# Sequence variants of a minibinder against a BclA C-terminal domain

The target is a bacterial BclA C-terminal domain-containing protein.

Target sequence: MPPNNAATVAPGTDVSFPQDGPTSGTGIARTGPGTFNLAAIGTYQVLFQVSVTEAGQLILTLNGADLAYTVVGRATGTSQIVGMALVTTTSVNSILTVRNPAGNSTALTITPLAGGTRPVSAHLVITRLQ

Starting binder sequence: SPDFSFRDFRIFNPENFDIDDPSLRRMQELMNRELQAARESGGMSRERFIAFLRRLLEVVPDHEDFRAILKRAIEILES

The predicted pose of the binder on its target:
Amino acid sequence: MPPNNAATVAPGTDVSFPQDGPTSGTGIARTGPGTFNLAAIGTYQVLFQVSVTEAGQLILTLNGADLAYTVVGRATGTSQIVGMALVTTTSVNSILTVRNPAGNSTALTITPLAGGTRPVSAHLVITRLQ
Amino acid sequence: SPDFSFRDFRIFNPENFDIDDPSLRRMQELMNRELQAARESGGMSRERFIAFLRRLLEVVPDHEDFRAILKRAIEILES
């Protein structure tokens, strides 16, 4: 069975990353299917990949606010959106998400196999640098 | 005693992934492998992680946005 993500990510809603993977420390924690707590004030490297059927964009949010400099997208359908950014927090316990921007018109459909034979739909790596 | 390591990282949806850009796929594979090895060994030194990020620069020679981010991460770790 492929990883189970929500089938559709509406504008203004978050991509789900339903399976936990390797972790070190307690400073990066899941608080929901698409919400992640960054406990310490610091700078985090965030890498994400999301396989979608539509042309579209994804953005990182911090505490519900879009981080405009993090927006990435693909102009072609049936593709993978890959983004990397450094995110600096200014308060403890900040919440990070990967979001379909609220101003966009297109919901994104997650593809659980991404055109291959192995289960994959979305991938997220968060690493605290300082 | 083990080397100092940064302590906080997390990988979500660690299943195999199939990125159609081979350089980006290689980068993600190496990142996942290195962070998993750090978890299994109880940590990773700052110097080892810096060296790893420099290796990632060799894997993504044509992705200037990613390269800029990797270089900035190295600067932060060295400061």
């Amino acid at each position: 069975m492929p990883p189970n993500n929500a089938a559709t990510v509406a504008p203004g809603t978050d991509v789900s990353f339903p399976q936990d993977g390797p972790t070190s420390g307690t400073g990066i924690a899941r608080t929901g299917p698409g919400t992640f707590n960054l406990a310490a004030i610091g700078t985090y490297q965030v890498l994400f990949q999301v396989s979608v059927t539509e042309a579209g964009q994804l953005i990182l949010t911090l505490n519900g606010a879009d981080l405009a400099y993090t927006v990435v997208g693909r102009a072609t359908g049936t593709s993978q959106i890959v983004g990397m950014a450094l995110v600096t927090t200014t308060s403890v316990n900040s919440i990070l998400t990967v979001r379909n921007p609220a101003g966009n018109s297109t919901a994104l459909t997650i593809t659980p196999l991404a055109g291959g034979t192995r289960p994959v739909s979305a991938h997220l790596v968060i690493t605290r640098l300082q | 005693s083990p080397d100092f390591s940064f302590r906080d990282f997390r990988i979500f949806n660690p299943e195999n992934f199939d990125i159609d850009d081979p350089s980006l796929r290689r980068m993600q594979e190496l990142m996942n492998r290195e962070l998993q090895a750090a978890r299994e060994s109880g940590g990773m030194s700052r110097e080892r992680f810096i060296a790893f990020l420099r290796r990632l620069l060799e894997v993504v020679p044509d992705h200037e946005d990613f390269r800029a981010i990797l270089k900035r991460a190295i600067e932060i770790l060295e400061s």

All structures and outcomes here are computed predictions; nothing has been measured.

Variant 1. R39S shortens a residue in the binder's first helix that rests against target P22. The variant's predicted binding far outperforms that of the starting design, making it the current lead. Serine keeps the contact and adds a hydrogen bond to the target T23 backbone, suggesting that a small polar side chain fits better here.

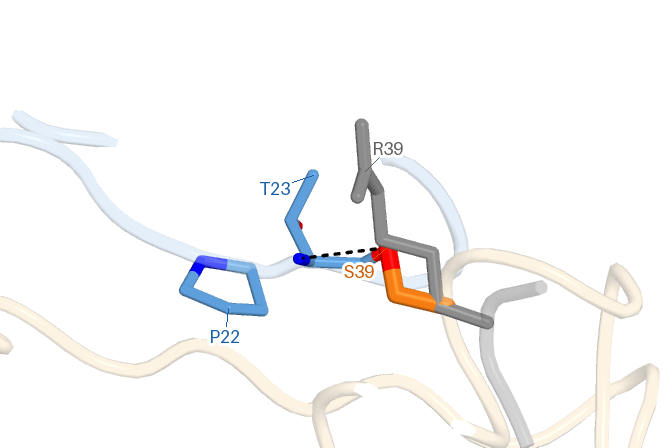
R39S beside target P22 and T23, with the old side chain gray, the new one orange and target residues blue. Here and below, any dashes link polar atoms that lie close in one sampled model; the text follows the consensus of the predictions, so the two can differ.

Variant 2. R72H replaces a third-helix arginine lying against target L86. Predicted association is heavily disfavored relative to the current lead. No reliable pose emerges, so contacts cannot explain the loss; histidine may lack arginine's flexible reach.

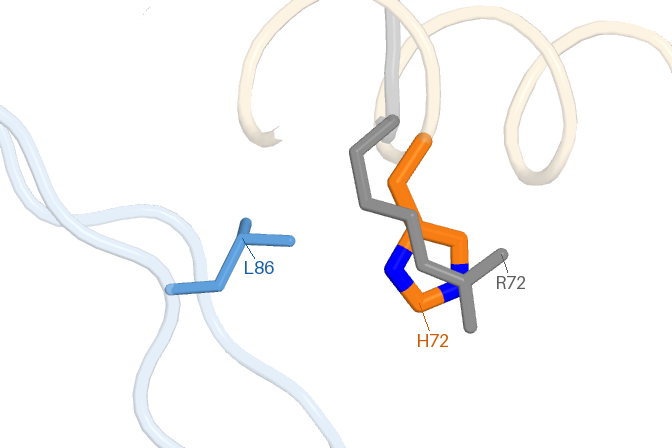
R72H with target L86.

Variant 3. I69V/L70R alters two third-helix residues: I69 touches target M84, A85 and L86, and L70 touches target M84. The variant is predicted to bind far less strongly than the current lead. Its placement is uncertain. A charge in this hydrophobic patch is a plausible cause, though neither edit is tested alone.

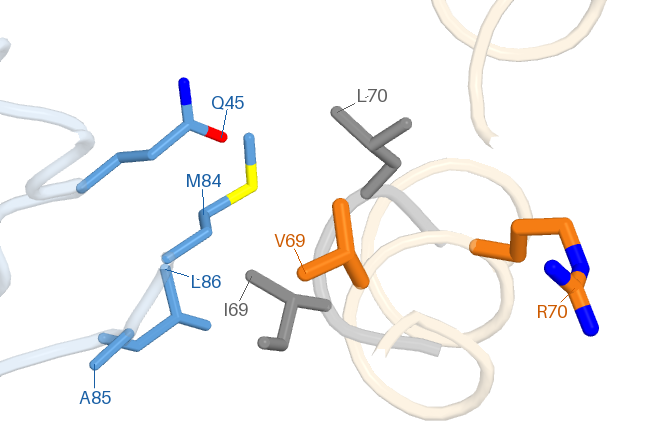
I69V/L70R, laid onto the earlier pose, with target Q45, M84, A85 and L86.

Variant 4. E15I/L53R/L70F changes loop E15 and second-helix L53, which graze target Q19 and Q45 respectively, and L70, which meets target M84. Overall, the edits leave predicted binding about where it was. Isoleucine reaches target P2, arginine hydrogen-bonds to target Q45, and phenylalanine spans target Q45 and M84. Nearby packing losses may offset these gains.

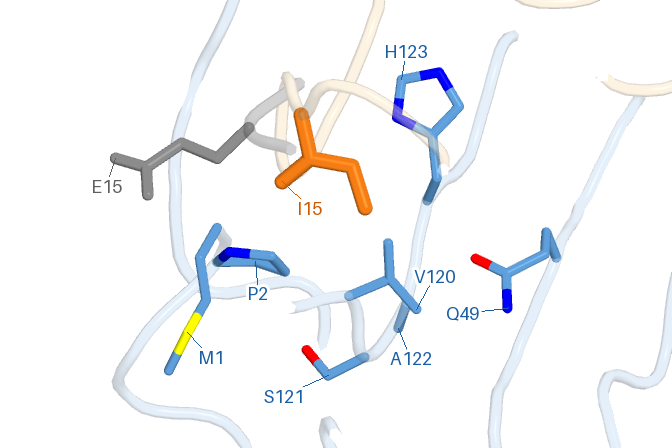
E15I with target M1, P2, Q49 and V120–H123.

Variant 5. I11Y/Q28L changes strand residue I11, which contacts target P22, H123 and V125, and first-helix Q28, which hydrogen-bonds to target H123. In predicted binding, the variant outperforms the current lead and replaces it. Tyrosine retains the packing and hydrogen-bonds to target H123, while leucine covers target L47, Q49 and H123. Together they may extend nonpolar contact while keeping the histidine partnered.

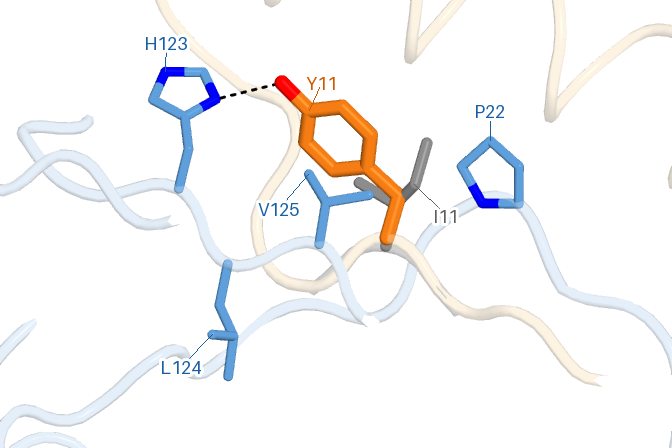
I11Y with target P22, H123, L124 and V125.

Variant 6. F12N/I69T puts polar residues at loop F12, nestled among target I28, R30, F36 and L124, and at I69, over target M84–L86. Modelled association is disfavored relative to the current lead. The pose shifts; threonine keeps its contacts, but asparagine makes only a backbone hydrogen bond to target Q19. Lost aromatic packing may contribute.

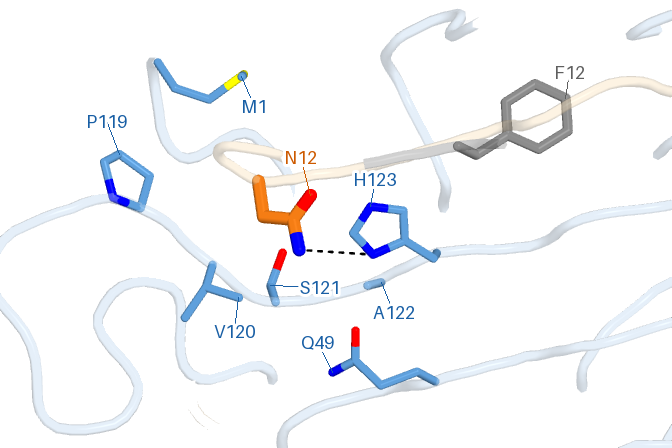
F12N with target P119–H123, the old binder laid onto the new pose.

Variant 7. N16F replaces a loop asparagine that lies along target R118–V120 and hydrogen-bonds to the backbone there. The variant is expected to bind less strongly than the current lead. Phenylalanine merely brushes target H123, probably because its ring cannot replace those hydrogen bonds.

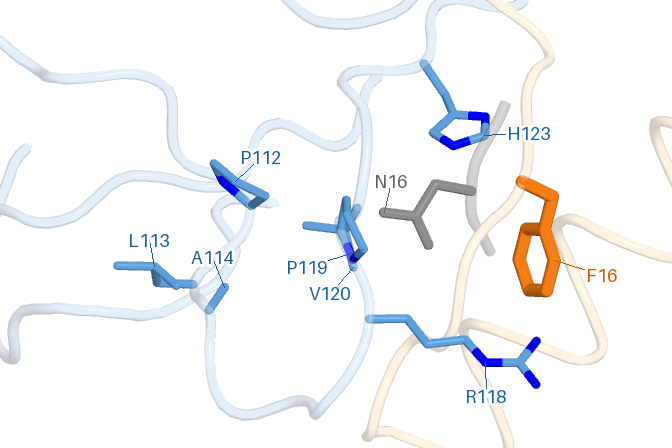
N16F with target R118, P119, V120 and H123.

Variant 8. D8A/Y11I changes two strand residues: D8 forms a salt bridge with target R128, and Y11 hydrogen-bonds to target H123. In effect, the edits move predicted binding neither up nor down. The strand slides, placing alanine against target P22 and isoleucine against target A122. New backbone pairing may compensate for the lost interactions.

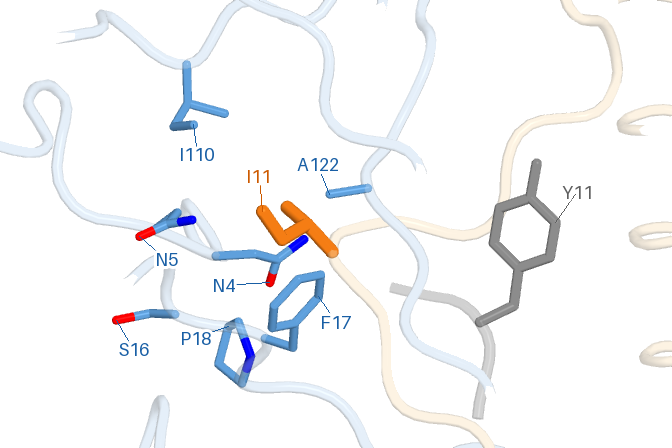
Y11I with target P18, I110 and A122, the old binder laid onto the new pose.

Variant 9. P14L/E15M alters the loop where P14 touches target G21 and the E15 backbone hydrogen-bonds to target H123. The variant underperforms the current lead in predicted binding. Leucine meets target P119, methionine scarcely reaches it, and the shifted binder loses several strand hydrogen bonds. Removing proline may loosen the loop.

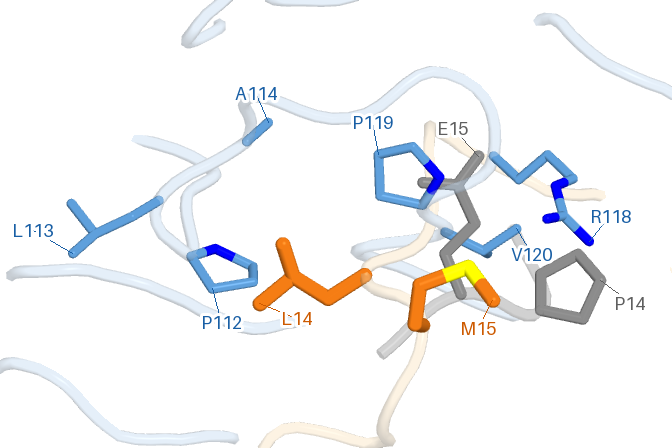
P14L/E15M with target R118–V120, the old binder laid onto the new pose.

Variant 10. S5P/R7Q/R10Y edits the strand, where S5 has no stable contact, the R7 backbone bonds to target S24, and R10 lies against target T23 and I28. Computed association is disfavored relative to the current lead. The strand slides, pairing proline with target R128, glutamine with target I126 and tyrosine with target Q19. Loss of binder D8's salt bridge may outweigh the new contacts.

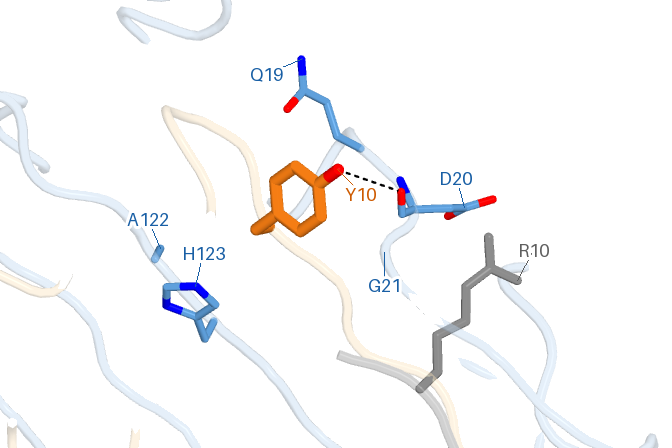
R10Y with target Q19–G21 and H123, the old binder laid onto the new pose.

Variant 11. R7H/N16S/I19T changes R7, bonded through its backbone to target S24; N16, along target R118–V120; and loop I19, against target Q49 and Q80. The variant is predicted to bind less strongly than the current lead. Histidine makes no lasting contact, serine bonds only to the target P119 backbone, and threonine grazes target Q80. The smaller loop residues probably reach the surface less well.

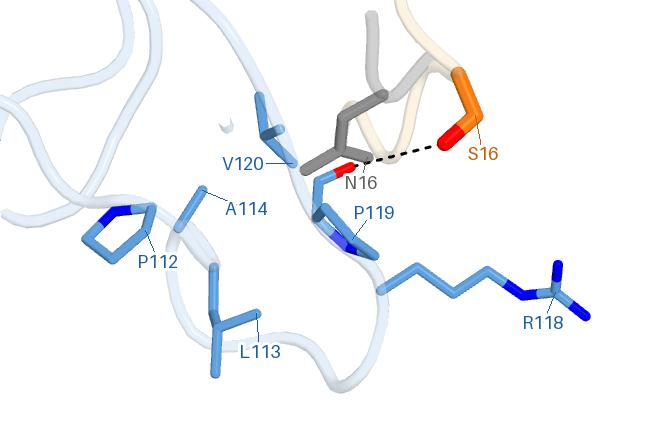
N16S with target R118, P119 and V120.

Variant 12. D8V/R10Y/F12G replaces the aspartate bridging to target R128, the arginine against target T23 and I28, and the phenylalanine in the target F36/L124 pocket. Together, the edits push predicted binding upward, and this variant becomes the current lead. The strand slips by three residues: binder V8 takes Y11's former place at target P22 and V125, binder F9 fills the vacated pocket, and the new tyrosine and glycine bond through their backbones to target Q19. Variants 8 and 10 slide similarly without benefit, so the gain probably depends on how this combination fits the new register.

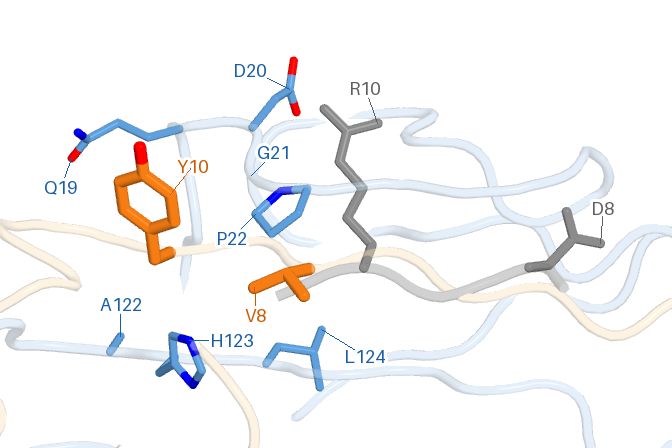
R10Y and D8V with target Q19–P22 and H123, the old binder laid onto the new pose.

Variant 13. V8D/Y11I changes V8, packed against target G21, P22, H123 and V125, and Y11, now against target P18, I110 and S121. The variant's predicted binding underperforms that of the current lead. Aspartate hydrogen-bonds to target H123 but brings charge to a largely nonpolar site, while isoleucine loses backbone pairing with target S121. Either could be costly.

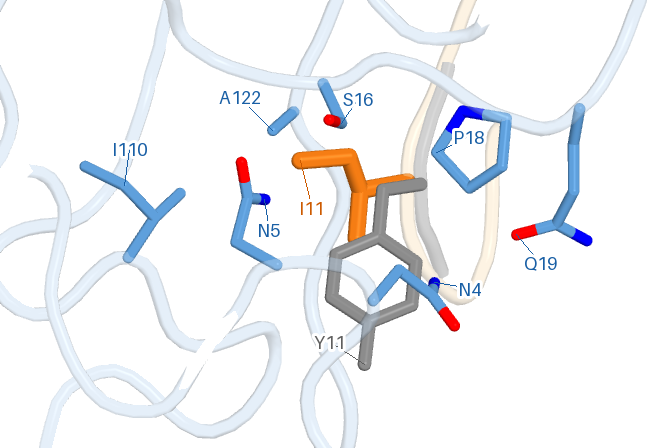
Y11I with target N4, P18, I110 and A122.

Variant 14. Y11E alone replaces the tyrosine touching target P18, I110 and S121. Predicted association is on par with the current lead. Glutamate preserves backbone pairing with target S121 and A122 and adds hydrogen bonds to target N5 and S121, which may substitute for aromatic packing.

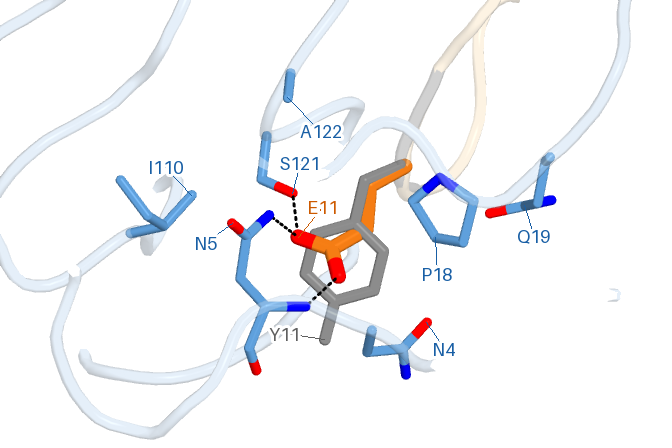
Y11E with target N5, P18, S121 and A122.

Variant 15. Y10R/Y11I removes both strand tyrosines, the first covering target Q19–G21 and H123, the second target P18, I110 and S121. The variant is expected to bind less strongly than the current lead. Arginine keeps its backbone pairing but packs against only target H123, and isoleucine again gives up target S121. Reduced coverage plausibly explains the decline.

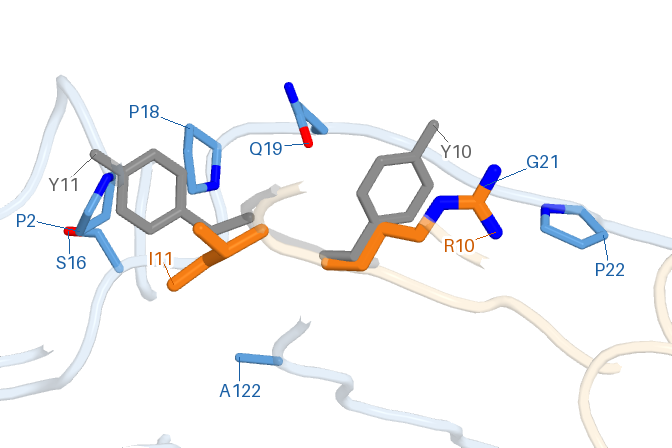
Y10R/Y11I with target P2, P18, Q19, G21 and A122.

Variant 16. D18H/I69W enlarges loop D18, beside target P119, and helical I69, over target M84–L86. Overall, predicted binding scarcely moves. Histidine adds target L113, while tryptophan reaches target Y69 and hydrogen-bonds to the target M84 backbone. Loss of the salt bridge between binder D20 and target R74 may cancel these gains.

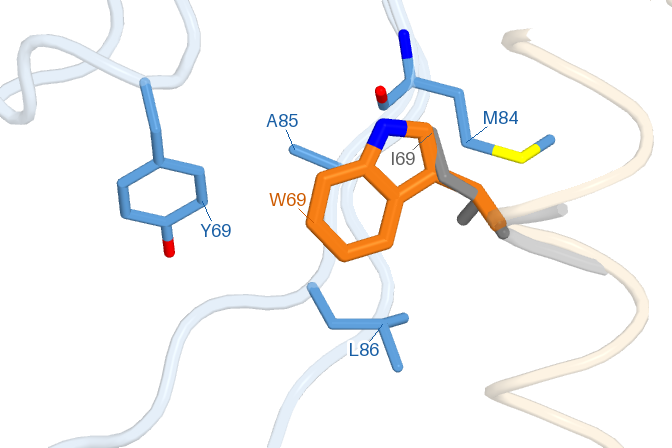
I69W with target Y69, M84, A85 and L86.

Variant 17. F9N replaces the strand phenylalanine enclosed by target F17, I28, R30, F36 and L124. The variant's modelled binding parallels that of the current lead. Asparagine keeps backbone pairing with target L124 and hydrogen-bonds to target D20 and the backbone of target F17 and Q19, apparently compensating for the ring.

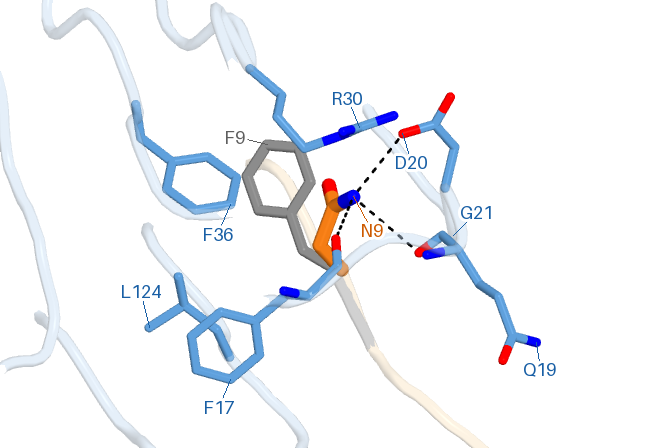
F9N with target F17, Q19, D20, F36 and L124.

Variant 18. Y10R/Y11I/N16R changes the tyrosines at target Q19 and S121, plus N16, which touches target P119 and pairs with target V120. Predicted association is disfavored relative to the current lead. Strand packing again shrinks, and binder R16 loses that pairing and approaches target R118. Charge repulsion may contribute, although Y10R/Y11I is already unfavorable without it.

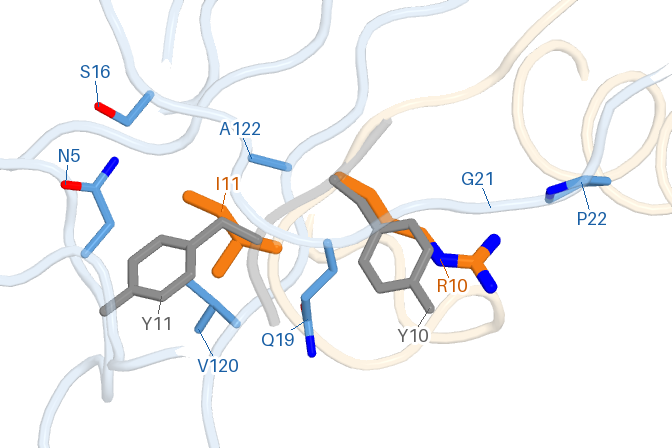
Y10R and Y11I with target N5, Q19, G21 and A122.

Variant 19. L28M/Q36M changes first-helix L28, against target L47, Q49 and V82, and Q36, against target P22. The variant is predicted to bind about as strongly as the current lead. Binder M28 trades target V82 for H123, and binder M36 keeps its contact, suggesting that both sites accommodate a flexible nonpolar chain.

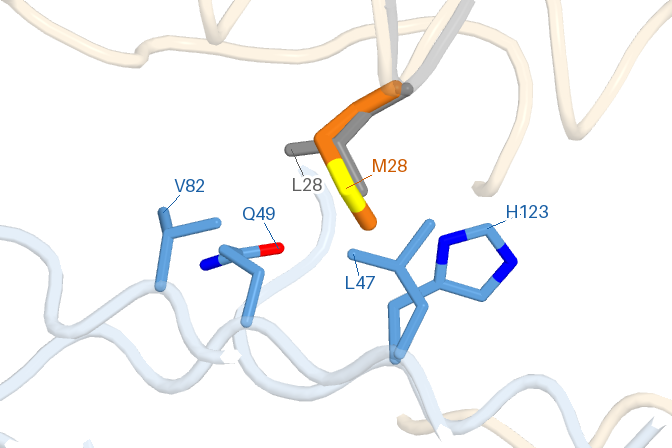
L28M with target L47, Q49, V82 and H123.

The best design overall is variant 12, carrying D8V/R10Y/I11Y/F12G/Q28L/R39S. Its predicted binding is far better than that of the starting design, and its interface is confidently modelled.

Final binder sequence: SPDFSFRVFYYGNPENFDIDDPSLRRMLELMNRELQAASESGGMSRERFIAFLRRLLEVVPDHEDFRAILKRAIEILES

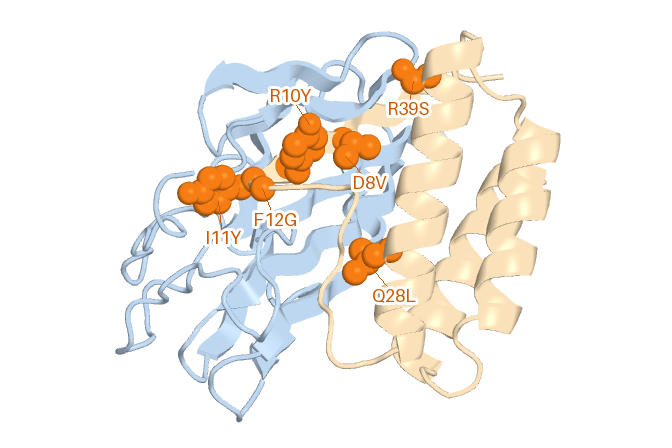
The final complex, with the target pale blue, the binder pale orange and side chains that differ from the start as orange spheres.

The predictions favor a binder strand, residues 5–11, whose backbone pairs with target Q19–S24 on one side and target S121–R128 on the other. In the final register, they favor nonpolar V8 against target P22 and V125 together with aromatic Y10 and small G12, though these edits are only supported as a set. Binder positions 9 and 11 accept either aromatic rings or polar side chains that form replacement hydrogen bonds. Around the strand, the preferred binder has small, polar S39 near target T23, hydrogen-bonding N16 at the target R118–V120 loop, and leucine or methionine at position 28 against target L47. Its third helix keeps hydrophobic residues at 69 and 70 over target M84, and arginine at 72 beside target L86.

The predictions most strongly disfavor R72H and I69V/L70R. They also argue against N16F and P14L/E15M in the earlier register, and against Y11I combined with a charge at binder position 8 or 10 in the final one.